The target was the UPF0102 protein SAMN02910369_01729 from Eubacteriales, or possibly one domain of it.

Target sequence: MENKRRLGAKWERIVADYLRDQGYVILEMNYRTRYSEIDVVAQDSRDLVFVEVKYRTTAAAGDPLESITPTKIRRIRNAALSFLRDKGYDIDNTSIRFDAVGVLGDKINHIKNAF

Starting antibody Fv, numbered sequentially along each chain: VH: EVQLVESGGGLIQPGGSLRLSCVVSGFTFRFIEMSWIRQAPGKGLEWVSVIVIKNIPAYADSVKGRFTISRDSSQNTLYLQMNSLRAEDTAVYYCARYDLGYTAWGQGTLVTVSS VL: DIQMTQSPSPLSASVGDRVTITCQASQDIRRFLNWYQQKPGKAPKLLIHDADKLQAGVPSRFSGSGSGTDFTFTISSLQPEDIATYYCQQDETALDTFGGGTKVEIK

Here is the predicted structure of the unmutated complex.
Amino acid sequence: MENKRRLGAKWERIVADYLRDQGYVILEMNYRTRYSEIDVVAQDSRDLVFVEVKYRTTAAAGDPLESITPTKIRRIRNAALSFLRDKGYDIDNTSIRFDAVGVLGDKINHIKNAF
Amino acid sequence: EVQLVESGGGLIQPGGSLRLSCVVSGFTFRFIEMSWIRQAPGKGLEWVSVIVIKNIPAYADSVKGRFTISRDSSQNTLYLQMNSLRAEDTAVYYCARYDLGYTAWGQGTLVTVSS
Amino acid sequence: DIQMTQSPSPLSASVGDRVTITCQASQDIRRFLNWYQQKPGKAPKLLIHDADKLQAGVPSRFSGSGSGTDFTFTISSLQPEDIATYYCQQDETALDTFGGGTKVEIK
Repeated sequence: MENKRRLGAKWERIVADYLRDQGYVILEMNYRTRYSEIDVVAQDSRDLVFVEVKYRTTAAAGDPLESITPTKIRRIRNAALSFLRDKGYDIDNTSIRFDAVGVLGDKINHIKNAF
Repeated sequence: EVQLVESGGGLIQPGGSLRLSCVVSGFTFRFIEMSWIRQAPGKGLEWVSVIVIKNIPAYADSVKGRFTISRDSSQNTLYLQMNSLRAEDTAVYYCARYDLGYTAWGQGTLVTVSS
Repeated sequence: DIQMTQSPSPLSASVGDRVTITCQASQDIRRFLNWYQQKPGKAPKLLIHDADKLQAGVPSRFSGSGSGTDFTFTISSLQPEDIATYYCQQDETALDTFGGGTKVEIK
């Protein structure tokens, strides 16, 4: 599987365009803390959505949940908590969702509540 | 205030099965990471299993294939199904909530596996 | 697996002494290192997360430092209520690993 960091920013445009077409408001791209990162933070109606993106050019696994490990989930969760604190959200009362988006070339596979 | 209460420990013969329960209260945070952590008599702490968001589990090699972690969010209960028990599984079993470290622990439930 | 090695174990000290416990990881865990106190018959209690961040309500005599593979836990002035076993734990991975523990006793 290709690492999306090594593939540059192409996935950012593809995913952002897709999410906006689906009615999401993009809040942050590539949110980083010292040890954690979130690919996209978006608003979908009442839900604050944290998105993990899997970008591939040629070798299709197709499933965005492939290679999402418990360690990666912990890191995304920790980064999401950091985002909530940094932006002043009430962690206990904010409606939160974690999505996965697989990108193969220009094709999107979006799984809501992936993790 | 978060409270965790374990139950279901007891004396069992090798090869037997037990199901541990951990009831969680005082908890309003919507996404949860929880673990079972055990301590053999006179020994140190040993991580056993974690359940992360979307009920995705991970296991220590020593219990993989024999133990199953699960939860019932409607009852705020974490479970550990322990099958094919061995003498080396004898320990106090703690449930613990992960939030940048294990910030809340139960008082533990003793499992004794002996002929 | 990431292995965690604590030293010393055990440790004897007098009230008022500076106590230092070290923890070494088998690979780079950045700052993902936590410290716990466990008193006899009780569950562990988190004192420090992310190498050096004190939990709320934890006395300022407790501190932590380090990054990468080498970490230090310090009690600046040992009190009688600090008799306990102390554990380090890495959370760089979701397959957490604890150190073997350091039992602190009063001379």

All structures and outcomes came from computational prediction, and real binding may differ.

## Step 1: heavy 30 and 99

Heavy R30Y and D99Y together lowered predicted affinity relative to the starting design. In CDR-H3, heavy D99 had only grazed target R77, L81 and R85, whereas tyrosine packed against L81 and I91. Heavy 30 went from skimming target T94 and S95 to having no stable partner, and heavy E33 stopped packing against target R74 and R77. These losses may have outweighed the new hydrophobic contact.

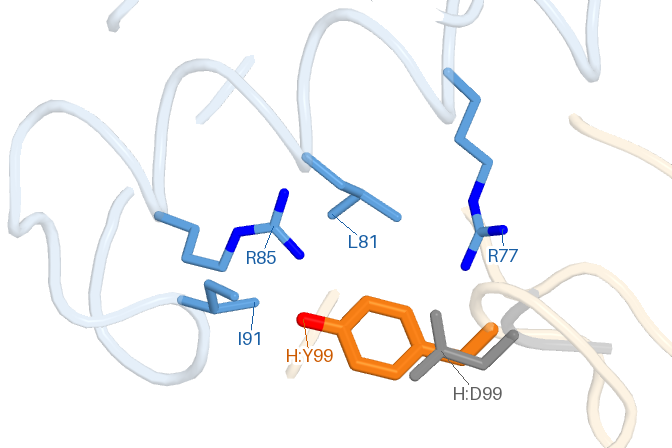
Heavy D99Y near target R77, L81, R85 and I91, with the old side chain gray, the new one orange and target residues blue. In every panel, a dashed line is a polar contact in that particular model; the text goes by what most predictions agree on, which may be fewer bonds.

## Step 2: heavy 58 and light 92

With heavy A58Y and light E92Q, the design was predicted to bind far worse, and no reliable complex emerged. Heavy A58 had rested against target P70, while light E92 had formed a salt bridge with target R75. Crowding by tyrosine and loss of the charge were both plausible causes.

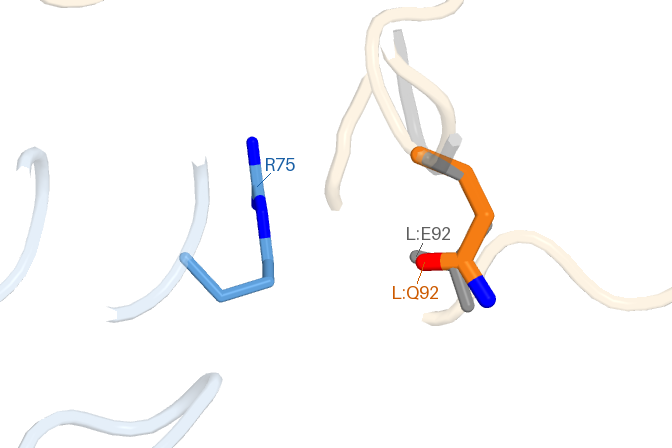
Light E92Q beside target R75.

## Step 3: heavy 31 and 99, light 96

Combining heavy F31P, heavy D99Y and light D96Y was expected to reduce affinity sharply. The binder's placement became uncertain. The edits removed a ring that had lain against hydrophobic target L81, I96 and F98, along with the salt bridge from light D96 to target R74. Either loss could have mattered.

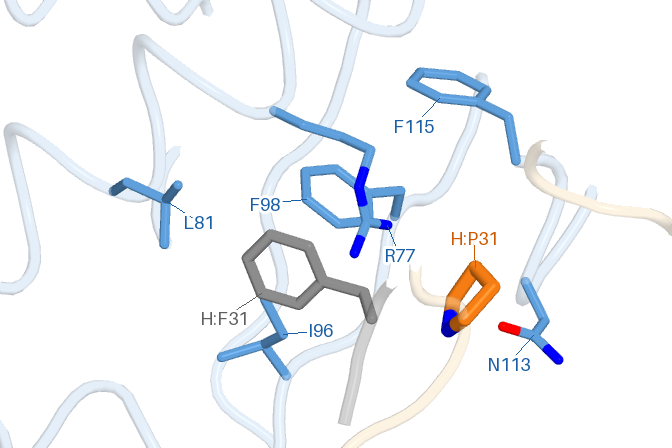
Heavy F31P among target R77, L81, I96 and F98.

## Step 4: heavy 98 and light 31

Heavy Y98W with light R31T left predicted affinity about the same. Tryptophan preserved the packing against target R74 and traded a backbone hydrogen bond to R77 for a hydrogen bond to N78. Light T31 hydrogen-bonded to target R34, removing a close pairing of positive charges but giving up packing on R34 and Y35. Gains and losses may have cancelled, and neither edit was kept.

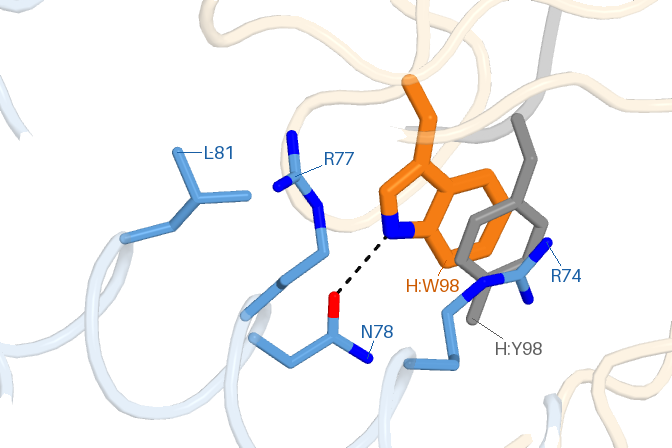
Heavy Y98W beside target R74, R77 and N78.

## Step 5: heavy 100

Predicted affinity was essentially unchanged by heavy L100R. Leucine had packed against target N78, whereas arginine lay near the similarly charged R85. The contacts did not explain why this was tolerated. The starting design remained the running best.

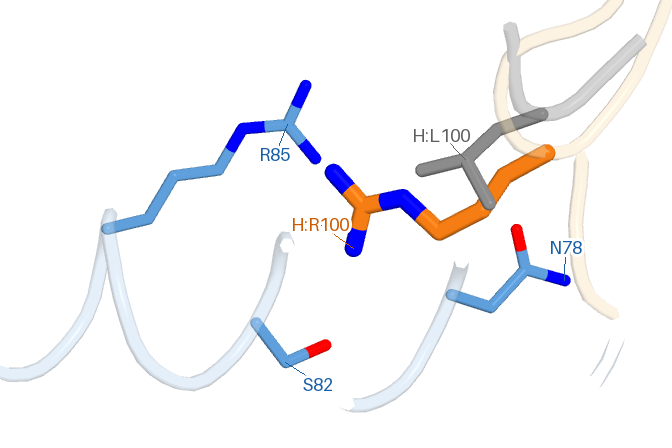
Heavy L100R near target N78 and R85.

## Step 6: heavy 31, 54 and 98

The heavy F31Y, K54L and Y98R variant was predicted to bind much worse and could not be placed reliably. Heavy K54 had touched target F115. Tyrosine at heavy 31 may have brought a hydroxyl into the hydrophobic patch, and arginine at heavy 98 may have been repelled by target R74 and R77.

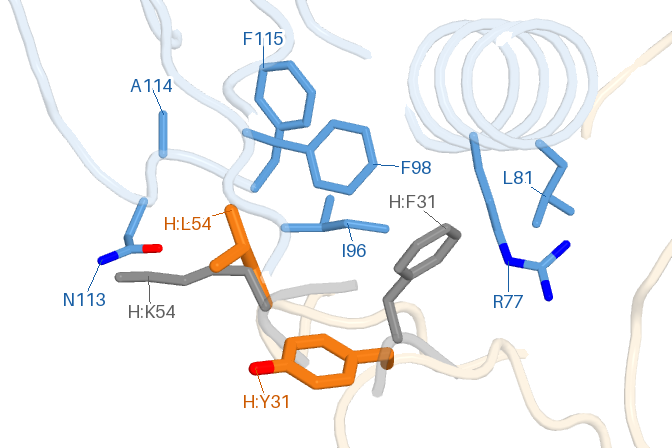
Heavy F31Y and K54L overlaid on the earlier pose, near target L81, I96, F98 and F115.

## Step 7: heavy 100

Heavy L100F was expected to enhance affinity and became the running best. Phenylalanine retained leucine's contact with target N78 and also reached Y35, suggesting that a broad aromatic ring covered this surface better. Elsewhere, light D50 gained a salt bridge with target R34.

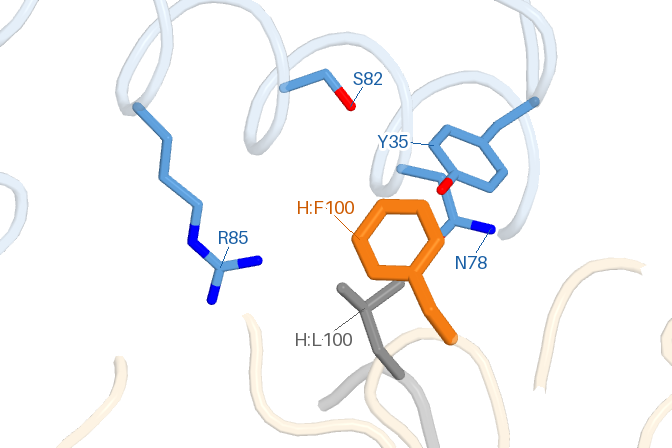
Heavy L100F near target Y35 and N78.

## Step 8: heavy 31 and 102

Predicted affinity was higher again with heavy F31M and Y102I, and both were carried forward. Methionine kept the backbone hydrogen bond to target R77 and the packing against L81 and F98, but lost phenylalanine's packing on R77, L84 and I96. Heavy Y102 had brushed target R74, while isoleucine made no lasting contact. Heavy D99 now formed a salt bridge with target R77, so the benefit may have been indirect, although neither edit could be credited alone.

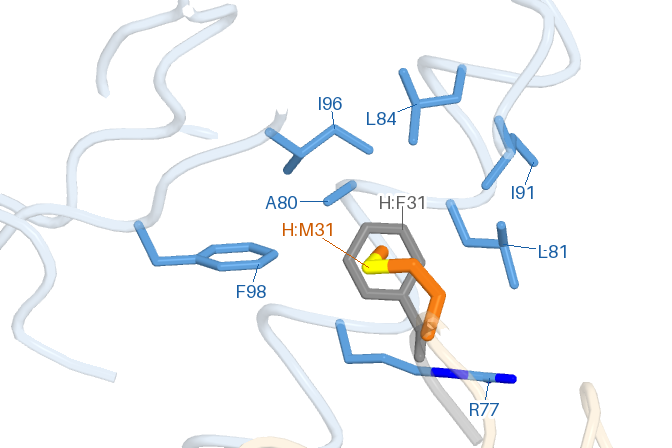
Heavy F31M among target R77, L81, L84, I96 and F98.

## Step 9: heavy 53 and 54, light 50

The design carrying heavy I53L, heavy K54G and light D50M was predicted to bind better and became the running best. In CDR-H2, leucine met the same target residues as isoleucine, I73, R77 and F98, while glycine gave up most of lysine's contact with target F115. Light M50 still packed against target Y35 but lost aspartate's polar bonds to R34 and Y35. Heavy E33 and light R31 gained packing on target R77 and Y35, respectively. The contacts offered no clear reason for the improvement.

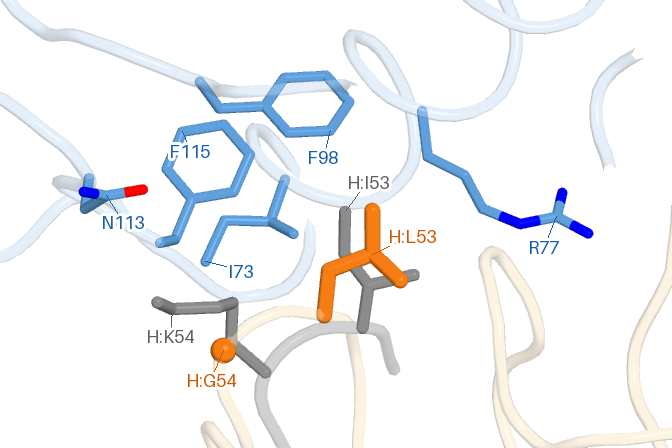
Heavy I53L and K54G near target I73, R77, F98 and F115.

## Step 10: heavy 33, 54 and 100

Heavy E33Q, G54F and F100L gave lower predicted affinity. Heavy F54 packed against target F98 and F115, and heavy L100 touched target Y35 as well as the N78 and L81 that phenylalanine had contacted. Neutral heavy Q33, however, kept only its packing on target R77 and lost the salt bridge to R74. That loss probably outweighed the added packing.

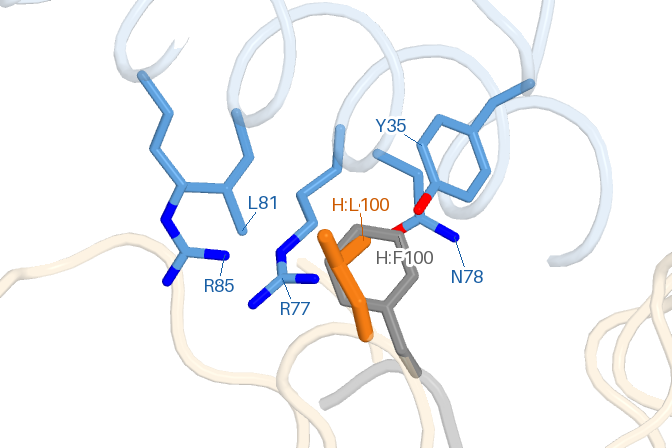
Heavy F100L near target Y35, N78 and L81.

## Step 11: heavy 31, 33 and 99

Predicted affinity was far lower after heavy M31T, E33Q and D99N. The shorter heavy T31 retained the backbone hydrogen bond to target R77 but no longer packed against L81 or F98. Heavy Q33 lost the salt bridge to target R74, and heavy N99 replaced the one to target R77 with a hydrogen bond. The amides appeared to be poor substitutes for acids, though the lost packing may also have contributed.

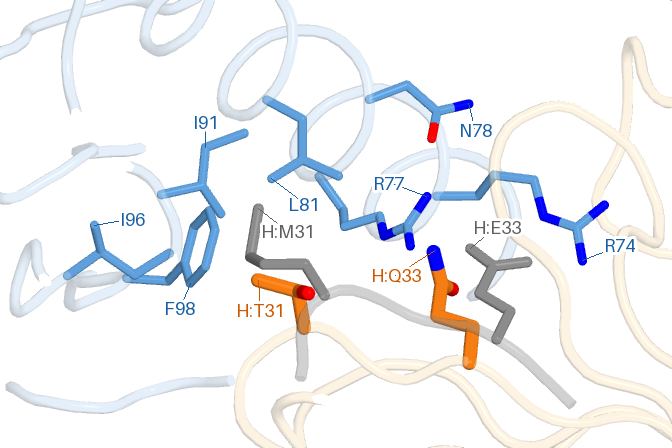
Heavy M31T and E33Q near target R74, R77, L81 and F98.

## Step 12: heavy 98

Heavy Y98E was predicted to bind about as well as the running best and was not retained. Glutamate replaced tyrosine's packing on target R74 with a salt bridge and added a backbone hydrogen bond to R77. Meanwhile, heavy D99 lost its salt bridge to target R77, so the extra acid may simply have exchanged one ion pair for another.

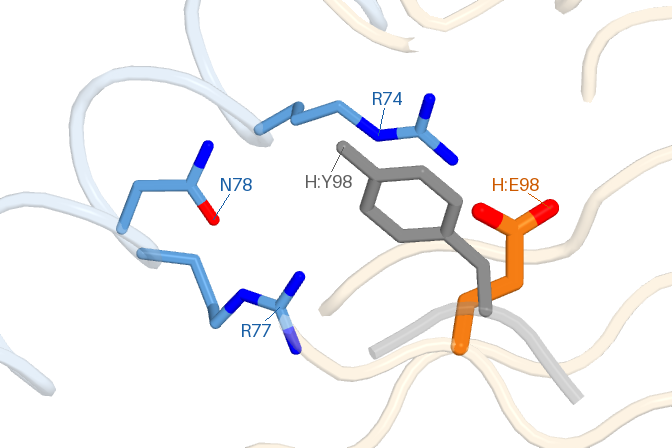
Heavy Y98E beside target R74, R77 and N78.

## Step 13: heavy 33

On its own, heavy E33V was expected to reduce affinity greatly, leaving no dependable binding arrangement. Glutamate had packed against target R74 and R77 and paired with the charge of R74. Short, nonpolar valine could form no such bridge. Together with both glutamine variants, this pointed to a need for negative charge here.

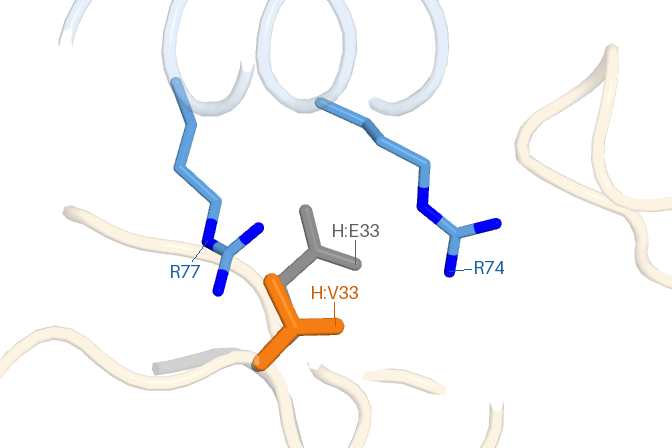
Heavy E33V superimposed on the earlier pose, beside target R74 and R77.

## Step 14: heavy 54, 56 and 98

With heavy G54N, I56L and Y98F, predicted affinity was much lower. Heavy N54 packed against target F115 and hydrogen-bonded to the A114 backbone. Heavy L56 added target T69 and P70 to the existing I73 contact, and heavy F98 still packed on target R74. However, heavy R30 lost hydrogen bonds to the backbone of target I91 and T94, and light E92 lost its backbone bond to target R75. The new contacts may have unsettled the wider interface.

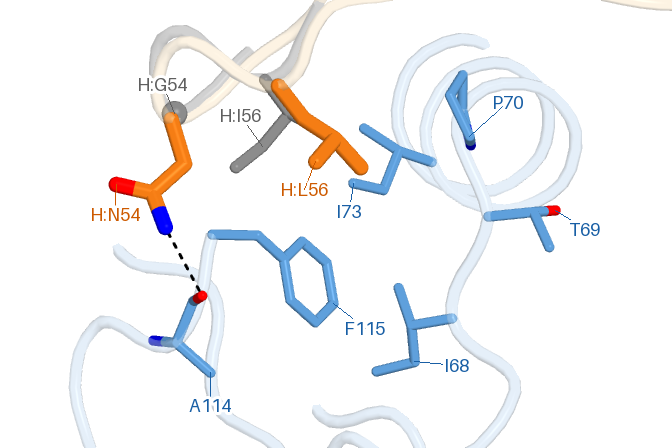
Heavy I56L and G54N near target T69, P70, I73, A114 and F115.

## Step 15: heavy 31, light 32 and 94

Heavy M31F, light F32N and light A94R were together predicted to bind far worse, with no well-defined complex. Phenylalanine at heavy 31 had been tolerated earlier, making the light edits likelier causes. One removed a ring that had packed against target Y35, and the other put a long, charged side chain where alanine had sat against target P70 and T71.

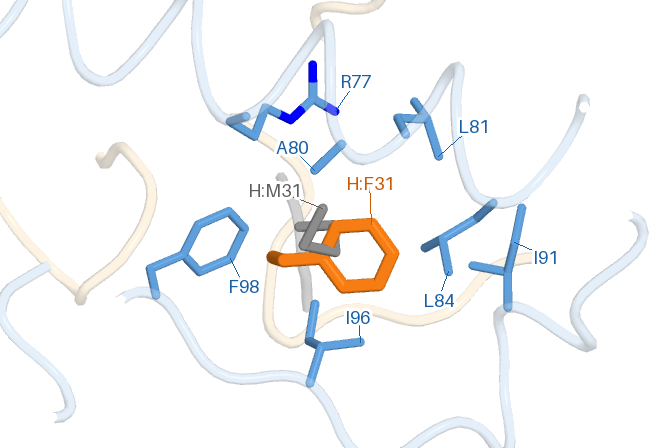
Heavy M31F among target R77, L81, I96 and F98.

## Step 16: heavy 52

Heavy V52R was expected to reduce affinity severely, and the binder's position could not be established. Valine had nestled against target P70 and I73. Arginine was probably too large and too polar for this nonpolar site.

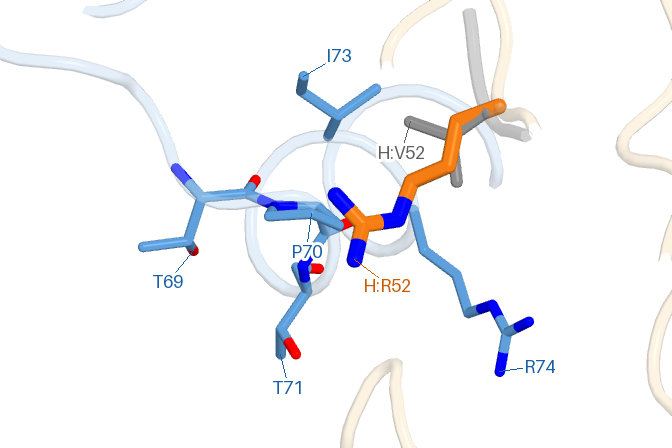
Heavy V52R mapped onto the earlier pose, near target P70, I73 and R74.

## What the predictions favored

The best design overall came from step 9 and carried heavy F31M, I53L, K54G, L100F and Y102I with light D50M. Its interface was modelled with confidence, and its predicted affinity was far higher than that of the starting design.

Final sequence: VH: EVQLVESGGGLIQPGGSLRLSCVVSGFTFRMIEMSWIRQAPGKGLEWVSVIVLGNIPAYADSVKGRFTISRDSSQNTLYLQMNSLRAEDTAVYYCARYDFGITAWGQGTLVTVSS VL: DIQMTQSPSPLSASVGDRVTITCQASQDIRRFLNWYQQKPGKAPKLLIHMADKLQAGVPSRFSGSGSGTDFTFTISSLQPEDIATYYCQQDETALDTFGGGTKVEIK

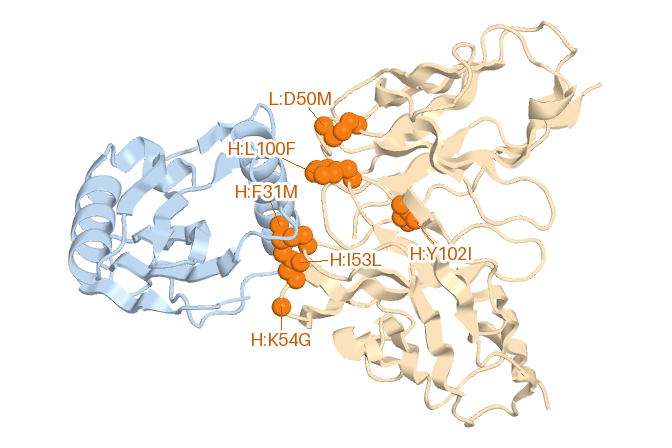
The final complex, with the target pale blue, the binder pale orange and side chains differing from the start as orange spheres.

The predictions favored acids facing the target's helical arginines: heavy E33 and light D96 at R74, light E92 at R75, and heavy D99 at R77. Only heavy E33 was tested alone, and another acid at heavy 98 added nothing.

They also favored hydrophobic side chains matched to the available space. Compact heavy V52, heavy A58 and light A94 lay around target P70 and I73. Heavy M31 and L53 shared target F98, and an aromatic ring at heavy 100 covered target N78 and L81. Light F32 and M50 packed against target Y35, while heavy R30 bonded to the backbone of the target's I91–T94 loop.

The changes to avoid were neutralizing the paired acids, placing bulky or charged residues beside target P70, and shortening heavy 31. Extra contacts did not by themselves raise predicted affinity, particularly when existing salt bridges or backbone hydrogen bonds were lost.